Side-chain chemistry at the interface between a nanobody and a LIM domain

A small zinc-binding domain poses a difficult chemical problem for a binder. Its surface places nonpolar side chains, charged groups and backbone amides close together, and any polar group that loses its water on binding needs a partner in return. The target here was a LIM zinc-binding domain-containing protein from Bilateria, possibly a single domain of it, and the binder was a 123-residue nanobody. All structures and binding effects described below were computed, and none was measured.

Target sequence: IPSVHPSSYPPGVMMVHCAGCERPILDRFLLNVLDRAWHIKCVQCCECKCNLTEKCFSREGKLYCKNDFFR

Starting nanobody: QVQLQESGGGLVQAGGSLRLSCTASGRTSSILVSGWFRQAPGKDREFVAAITSTGRTTDNAGSVKGRFTISRDNAKNTVYLQMNSLKPEDTAVYYCAAGGGTTLDDEETYPYWGQGTQVTVSS

Computed backbone of the complex, before any changes:
Amino acid sequence: IPSVHPSSYPPGVMMVHCAGCERPILDRFLLNVLDRAWHIKCVQCCECKCNLTEKCFSREGKLYCKNDFFR
Amino acid sequence: QVQLQESGGGLVQAGGSLRLSCTASGRTSSILVSGWFRQAPGKDREFVAAITSTGRTTDNAGSVKGRFTISRDNAKNTVYLQMNSLKPEDTAVYYCAAGGGTTLDDEETYPYWGQGTQVTVSS
Repeated sequence: IPSVHPSSYPPGVMMVHCAGCERPILDRFLLNVLDRAWHIKCVQCCECKCNLTEKCFSREGKLYCKNDFFR
Repeated sequence: QVQLQESGGGLVQAGGSLRLSCTASGRTSSILVSGWFRQAPGKDREFVAAITSTGRTTDNAGSVKGRFTISRDNAKNTVYLQMNSLKPEDTAVYYCAAGGGTTLDDEETYPYWGQGTQVTVSS
């Protein structure tokens, strides 16, 4: 289940990149999905674009809701 | 496509230890979570343990916490279940599973399953 984490880093630490858009996360908070950091706005189903606030599924670097993953 | 093969099952006395292995082949880069489930005779299949592909996150069923440890070796595409302090209640067929859902103890997370390996713990 996605979980919210602070995104800030001490000086000299590598910036965290979003697993979805591959850009640095500069927002105050991020979501952790399967050990990957994501922009909150990027945690959405790649097919229907619904927000994924509960269980979700991933394959090939994309996130899916249950309905679209098993379709 | 992912194929999973379990090994390491067998007969062991209560209090003993056993290590199960699960080797993946095929499109193994698509595996984000690996887990172990077990099914005792006459009971529903139940979650045992899971590990993410990075190895950073694990989850264990309460009944096995402190006794079973899940780990992985990505170079060998293999996931391990170290089972210590075994009890007769641990007797079951153990299944390896792989998938990409975010709910680690849910069977829906795992589209791919092995054939199972029998573990029998005698008193």

Residues are numbered sequentially along each chain, without an antibody numbering scheme. Every edit was made in the nanobody and compared with the baseline, the best design up to that point. The first baseline was the starting nanobody, which could not be placed on the target with confidence.

(1) T102V replaced the hydroxyl of a CDR3 threonine with a methyl group. The threonine had no reliable contacts, since the starting pose was uncertain. Versus the baseline, the T102V variant was predicted to be the weaker binder, and it was set aside. Its pose was also uncertain, so no particular interaction could account for the loss.

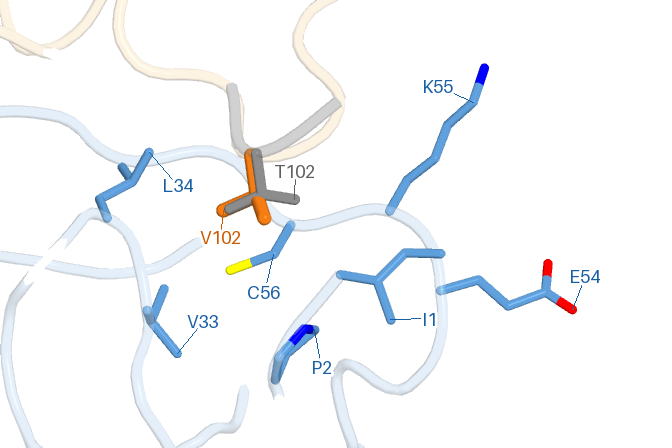
T102V with target I1, P2, V33, L34, E54, K55 and C56; in the close-ups, the old side chain is gray, the new one orange and the target's residues blue. Throughout, dashed lines are the polar contacts of just the one model drawn; a bond that most other predictions lack is treated as absent in the text.

(2) L32F put an aromatic ring in place of a CDR1 leucine whose partners were likewise unknown. Following L32F, the nanobody was predicted to bind more weakly, and the leucine stayed. No dependable pose emerged to show why the ring was disfavored.

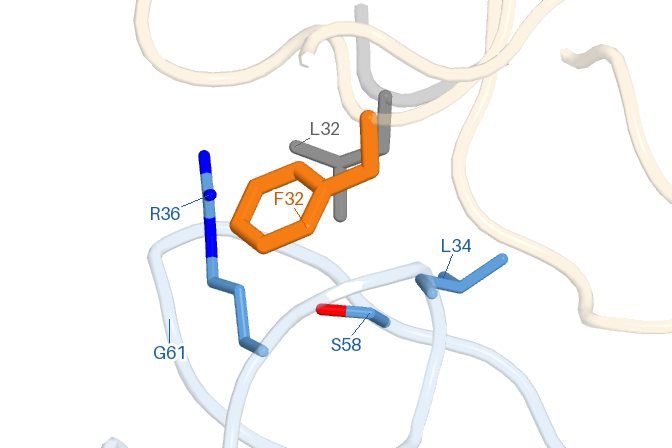
L32F with target L34, R36, S58 and G61.

(3) L32K gave the same leucine position, still without assigned contacts, a flexible, positively charged side chain. In terms of predicted binding, L32K was a step backward from the baseline and was dropped. The complex remained ill defined, leaving the result without a structural explanation.

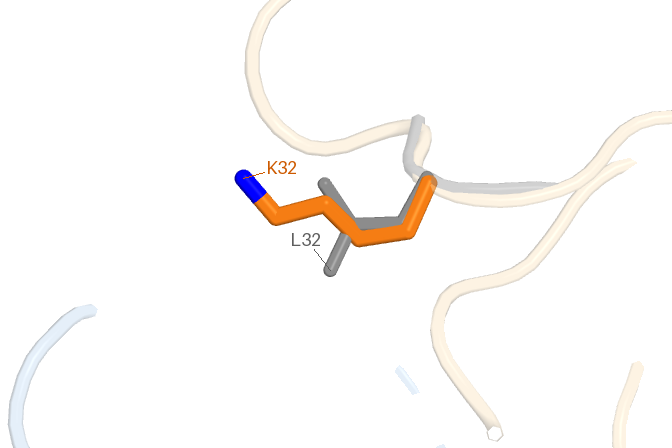
L32K with the old binder laid onto the new pose, where no target residue is close enough to be drawn.

(4) P111M exchanged a rigid CDR3 proline, also without known partners, for a long, flexible, nonpolar side chain. Variant P111M behaved in the modelling as a greatly improved binder and became the baseline. The nanobody now had a credible pose, with M111 lying against the helical F69 and F70 and the strand residue F57 of the target. Methionine adapts well to aromatic surfaces, and covering this patch probably anchored the loop, although release of the proline's backbone constraint may also have helped.

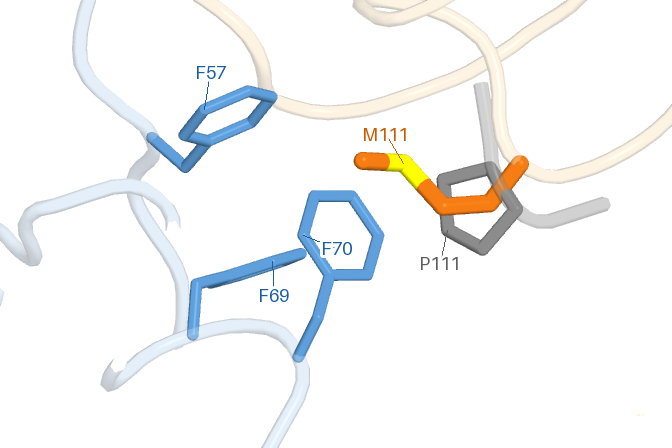
P111M with target F57, F69 and F70.

(5) G101D introduced a carboxylate at a CDR3 glycine that only grazed target L34, C56 and F57. As far as predicted binding went, G101D was severely detrimental, and the glycine was retained. The variant could no longer be placed reliably. There may have been too little room for a side chain, or no partner for a charge in these largely nonpolar surroundings.

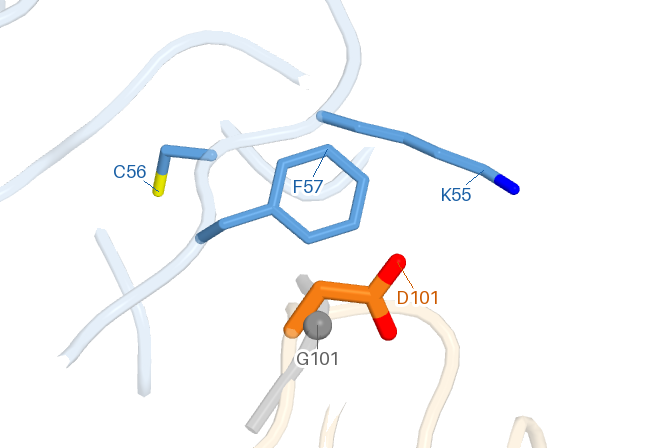
G101D with target K55, C56 and F57.

(6) G100T added a branched, polar side chain to the preceding glycine, whose backbone was hydrogen-bonded to that of target S58. With G100T swapped in, the nanobody was expected to bind much like the baseline, which therefore stood. T100 kept the backbone bond, packed against target S58 and added a side-chain hydrogen bond to its backbone. However, binder L32 lost contact with target S58, and binder M111 with target F70, so the gains and losses may have cancelled.

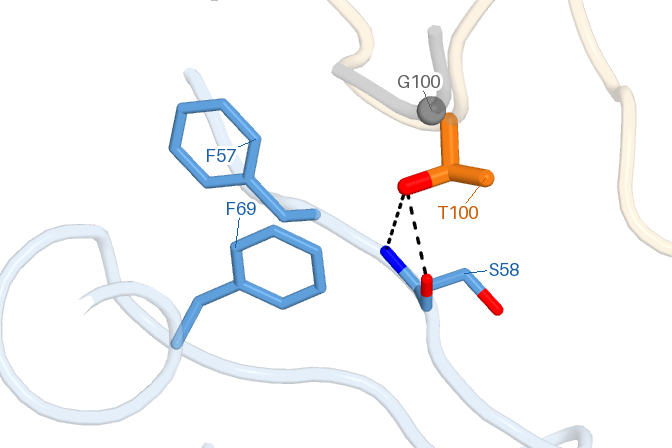
G100T with target F57, S58 and F69.

(7) L32I moved the branch point of the CDR1 leucine, which in this baseline rested against target L34 and S58. Relative to the baseline, the L32I variant was probably the weaker binder, and it was not kept. Isoleucine touched the same residues, so the contacts did not explain the difference. Branching next to the backbone may have suited the loop less well.

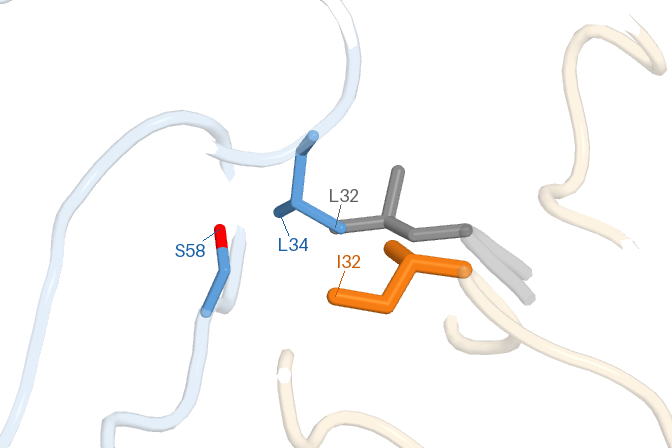
L32I with target L34 and S58.

(8) M111D substituted a short, acidic side chain for the methionine that covered target F57, F69 and F70. After M111D, the nanobody was predicted to bind far more weakly, and the methionine remained. The pose became uncertain again. Aspartate removes proline's constraint just as methionine does, so the earlier gain probably depended on nonpolar packing, which a strongly hydrated carboxylate cannot supply.

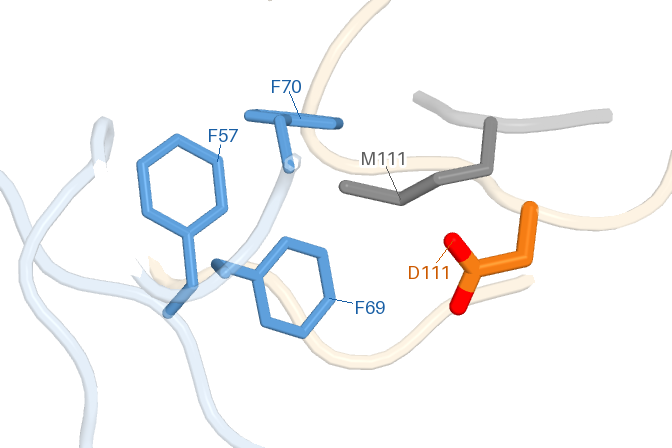
M111D with target F57, F69 and F70.

(9) G100E placed a longer acidic side chain on the glycine that paired with the backbone of target S58. For computed binding, G100E was a step backward, and the baseline was unchanged. The backbone bond survived, E100 reached target F69, and binder T102 gained contact with target V33. The cost of holding an unpaired charge beside an aromatic ring plausibly outweighed this extra packing.

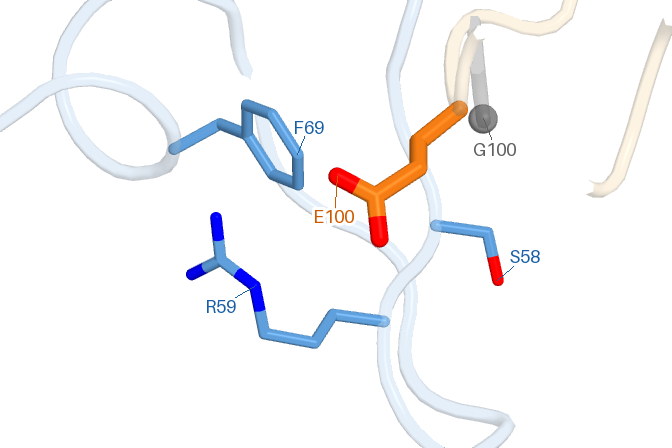
G100E with target S58, R59 and F69.

(10) G100A added only a methyl group to that glycine, whose contact was again the backbone bond to target S58. Variant G100A emerged as an improved binder in the predictions and became the baseline, carrying P111M with it. A100 preserved the bond and touched target F69, although binder T102 lost a backbone hydrogen bond to target I1 and binder E108 stopped packing against target K66. The methyl probably supplied nonpolar contact and limited loop flexibility, without the bulk of threonine or the charge of glutamate.

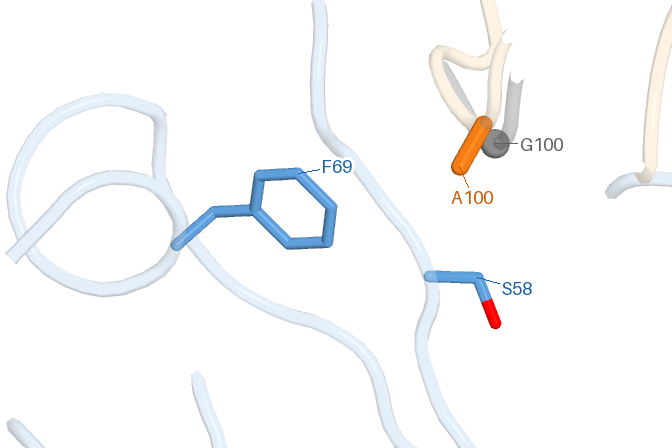
G100A with target S58 and F69.

(11) M111Y offered an aromatic side chain in place of the methionine lying across target F57, F69 and F70. For binding to the target, M111Y was predicted to be strongly detrimental, and it was discarded. Tyrosine still met target F69 and F70 but no longer F57. Its rigid, hydroxyl-bearing ring presumably followed the contours of the patch less well than methionine's pliable chain.

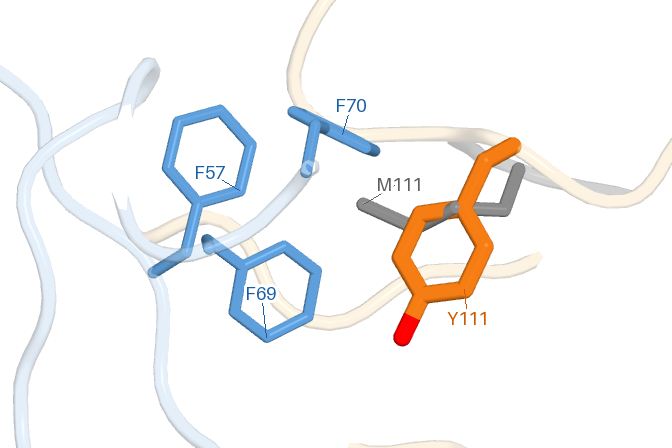
M111Y with target F57, F69 and F70.

(12) D106N neutralized a CDR3 aspartate that formed a salt bridge with K55, in a loop of the target. With D106N in place, the nanobody ended up a much weaker binder by prediction, so the aspartate was kept. No trustworthy pose remained. Because asparagine has nearly the same size and shape, the negative charge was probably what mattered.

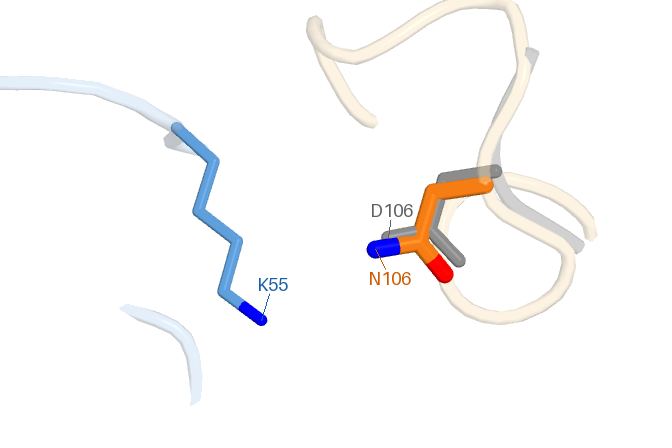
D106N with target K55.

(13) R56Y replaced a CDR2 arginine that packed against target D35 and hydrogen-bonded to its backbone. Versus the baseline, the R56Y variant was probably an equally good binder, and it was not adopted. Tyrosine kept the packing but lost the hydrogen bond, while binder T102 regained its backbone bond to target I1. Either these changes offset each other or the arginine's charge and hydrogen bond had contributed little.

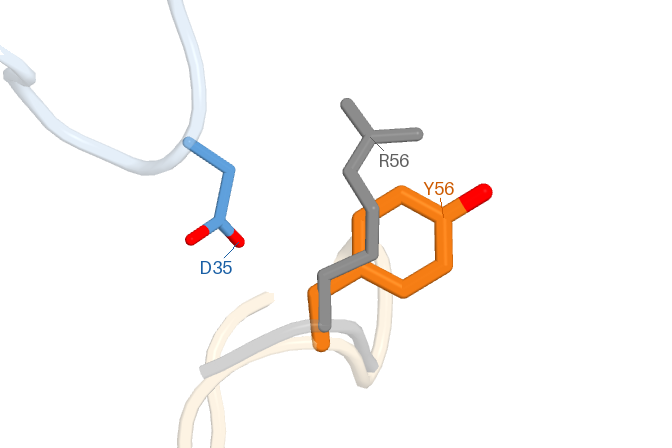
R56Y with target D35.

(14) A100Y enlarged the alanine that touched target F69 and shared a backbone hydrogen bond with target S58. Following A100Y, the nanobody was expected to bind more weakly, and the alanine stayed. Both interactions persisted, and the backbone bond between binder T102 and target I1 returned, so the contacts gave no clear cause. Taken with the other edits here, the result suggested that bulk beyond a methyl group was unhelpful.

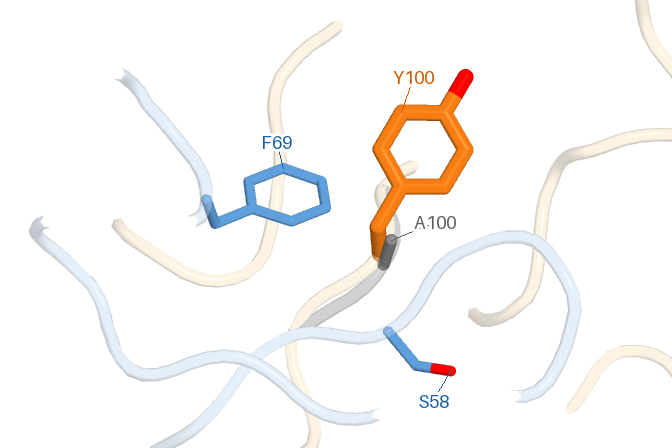
A100Y with target S58 and F69.

(15) V33F introduced a large ring at the nanobody's own V33, a CDR1 residue that just brushed target L34. In terms of modelled binding, V33F was a long step backward and was not carried forward. The pose lost its definition. The valine may have occupied a confined space in which phenylalanine disturbed the neighboring loops.

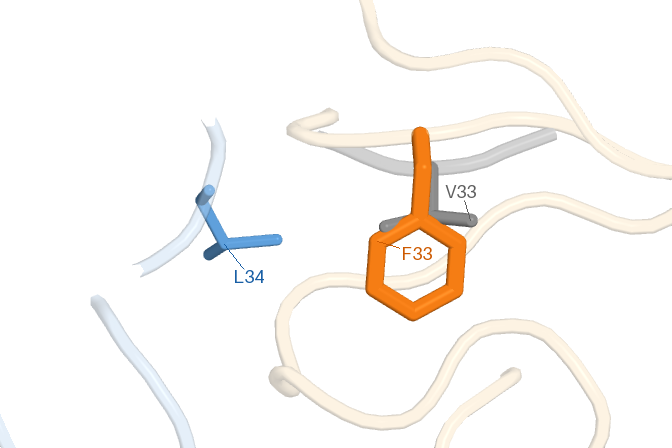
V33F with target L34.

(16) V33L lengthened the same binder valine, at the fringe of target L34, by one carbon. Variant V33L behaved as a badly compromised binder in the calculations, and the valine was retained. Leucine packed more fully against target L34, so the loss was not evident from the contacts. As with phenylalanine, the larger side chain may have upset the loop arrangement that the compact valine supported.

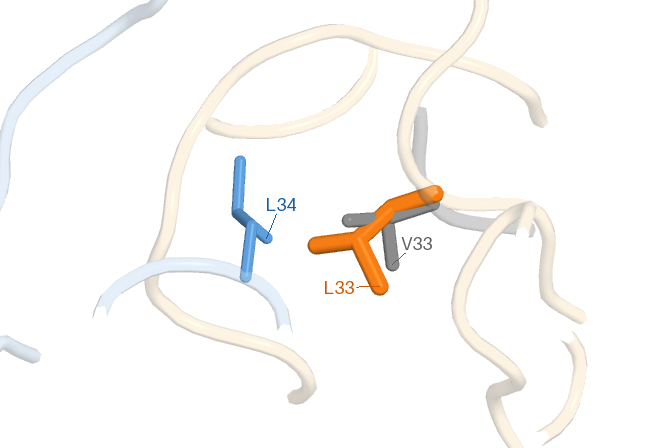
V33L with target L34.

(17) T102S removed a methyl group from the CDR3 threonine, which packed against target V33, L34 and C56 and hydrogen-bonded to the backbone of C56 through both its backbone and its side chain. As far as predicted binding went, T102S was beneficial, and it became the baseline. Serine kept all the interactions with target C56 but gave up target V33 and L34, while binder E108 recovered its packing against target K66. The hydroxyl thus seemed to be the useful group, and the methyl may have crowded the loop. This would fit the predicted loss from T102V, although that edit was made in a design with an uncertain pose.

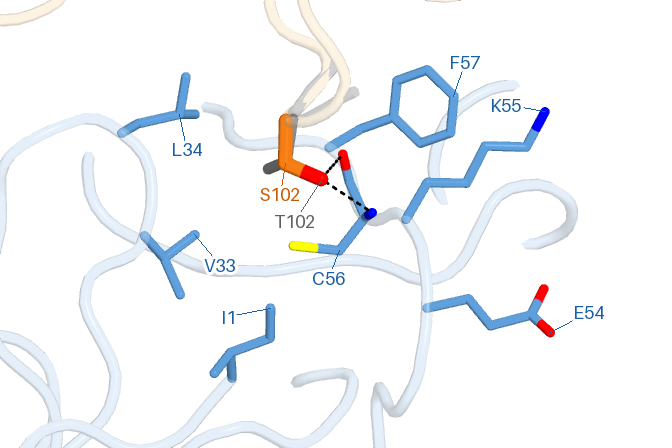
T102S with target I1, V33, L34, E54, K55, C56 and F57.

The best design combined P111M, G100A and T102S. It was predicted to bind far better than the starting nanobody, and its interface was modelled with confidence.

Final nanobody: QVQLQESGGGLVQAGGSLRLSCTASGRTSSILVSGWFRQAPGKDREFVAAITSTGRTTDNAGSVKGRFTISRDNAKNTVYLQMNSLKPEDTAVYYCAAGAGSTLDDEETYMYWGQGTQVTVSS

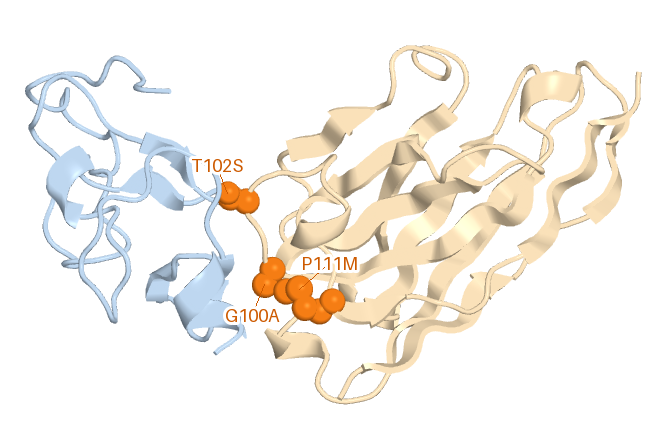
The whole final complex, with the target pale blue, the binder pale orange and the side chains that differ from the start shown as orange spheres.

The predictions favored an interface carried mainly by CDR3. The target's aromatic patch called for a flexible, nonpolar side chain at binder position 111, where methionine covered target F69 and F70 in the final model. The target backbone at S58 and C56 paired with binder positions 100 and 102, which did best with small residues: alanine at the first, and serine, with its hydrogen-bonding hydroxyl, at the second. Target K55 favored a negative charge at binder position 106. Binder E108 also formed salt bridges with target K55 and K66, but was never varied.

In CDR2, binder T52, T54 and T57 hydrogen-bonded to target D35 and were likewise untested, while position 56 accepted either arginine or tyrosine. In CDR1, the predictions preferred leucine at position 32, against target S58, and compact valine at position 33. They disfavored acidic side chains at binder positions 100, 101 and 111, tyrosine at 100 or 111, larger residues at 33, and removal of the charge at 106. Overall, they favored a close fit and well-matched charges over the mere addition of contacts.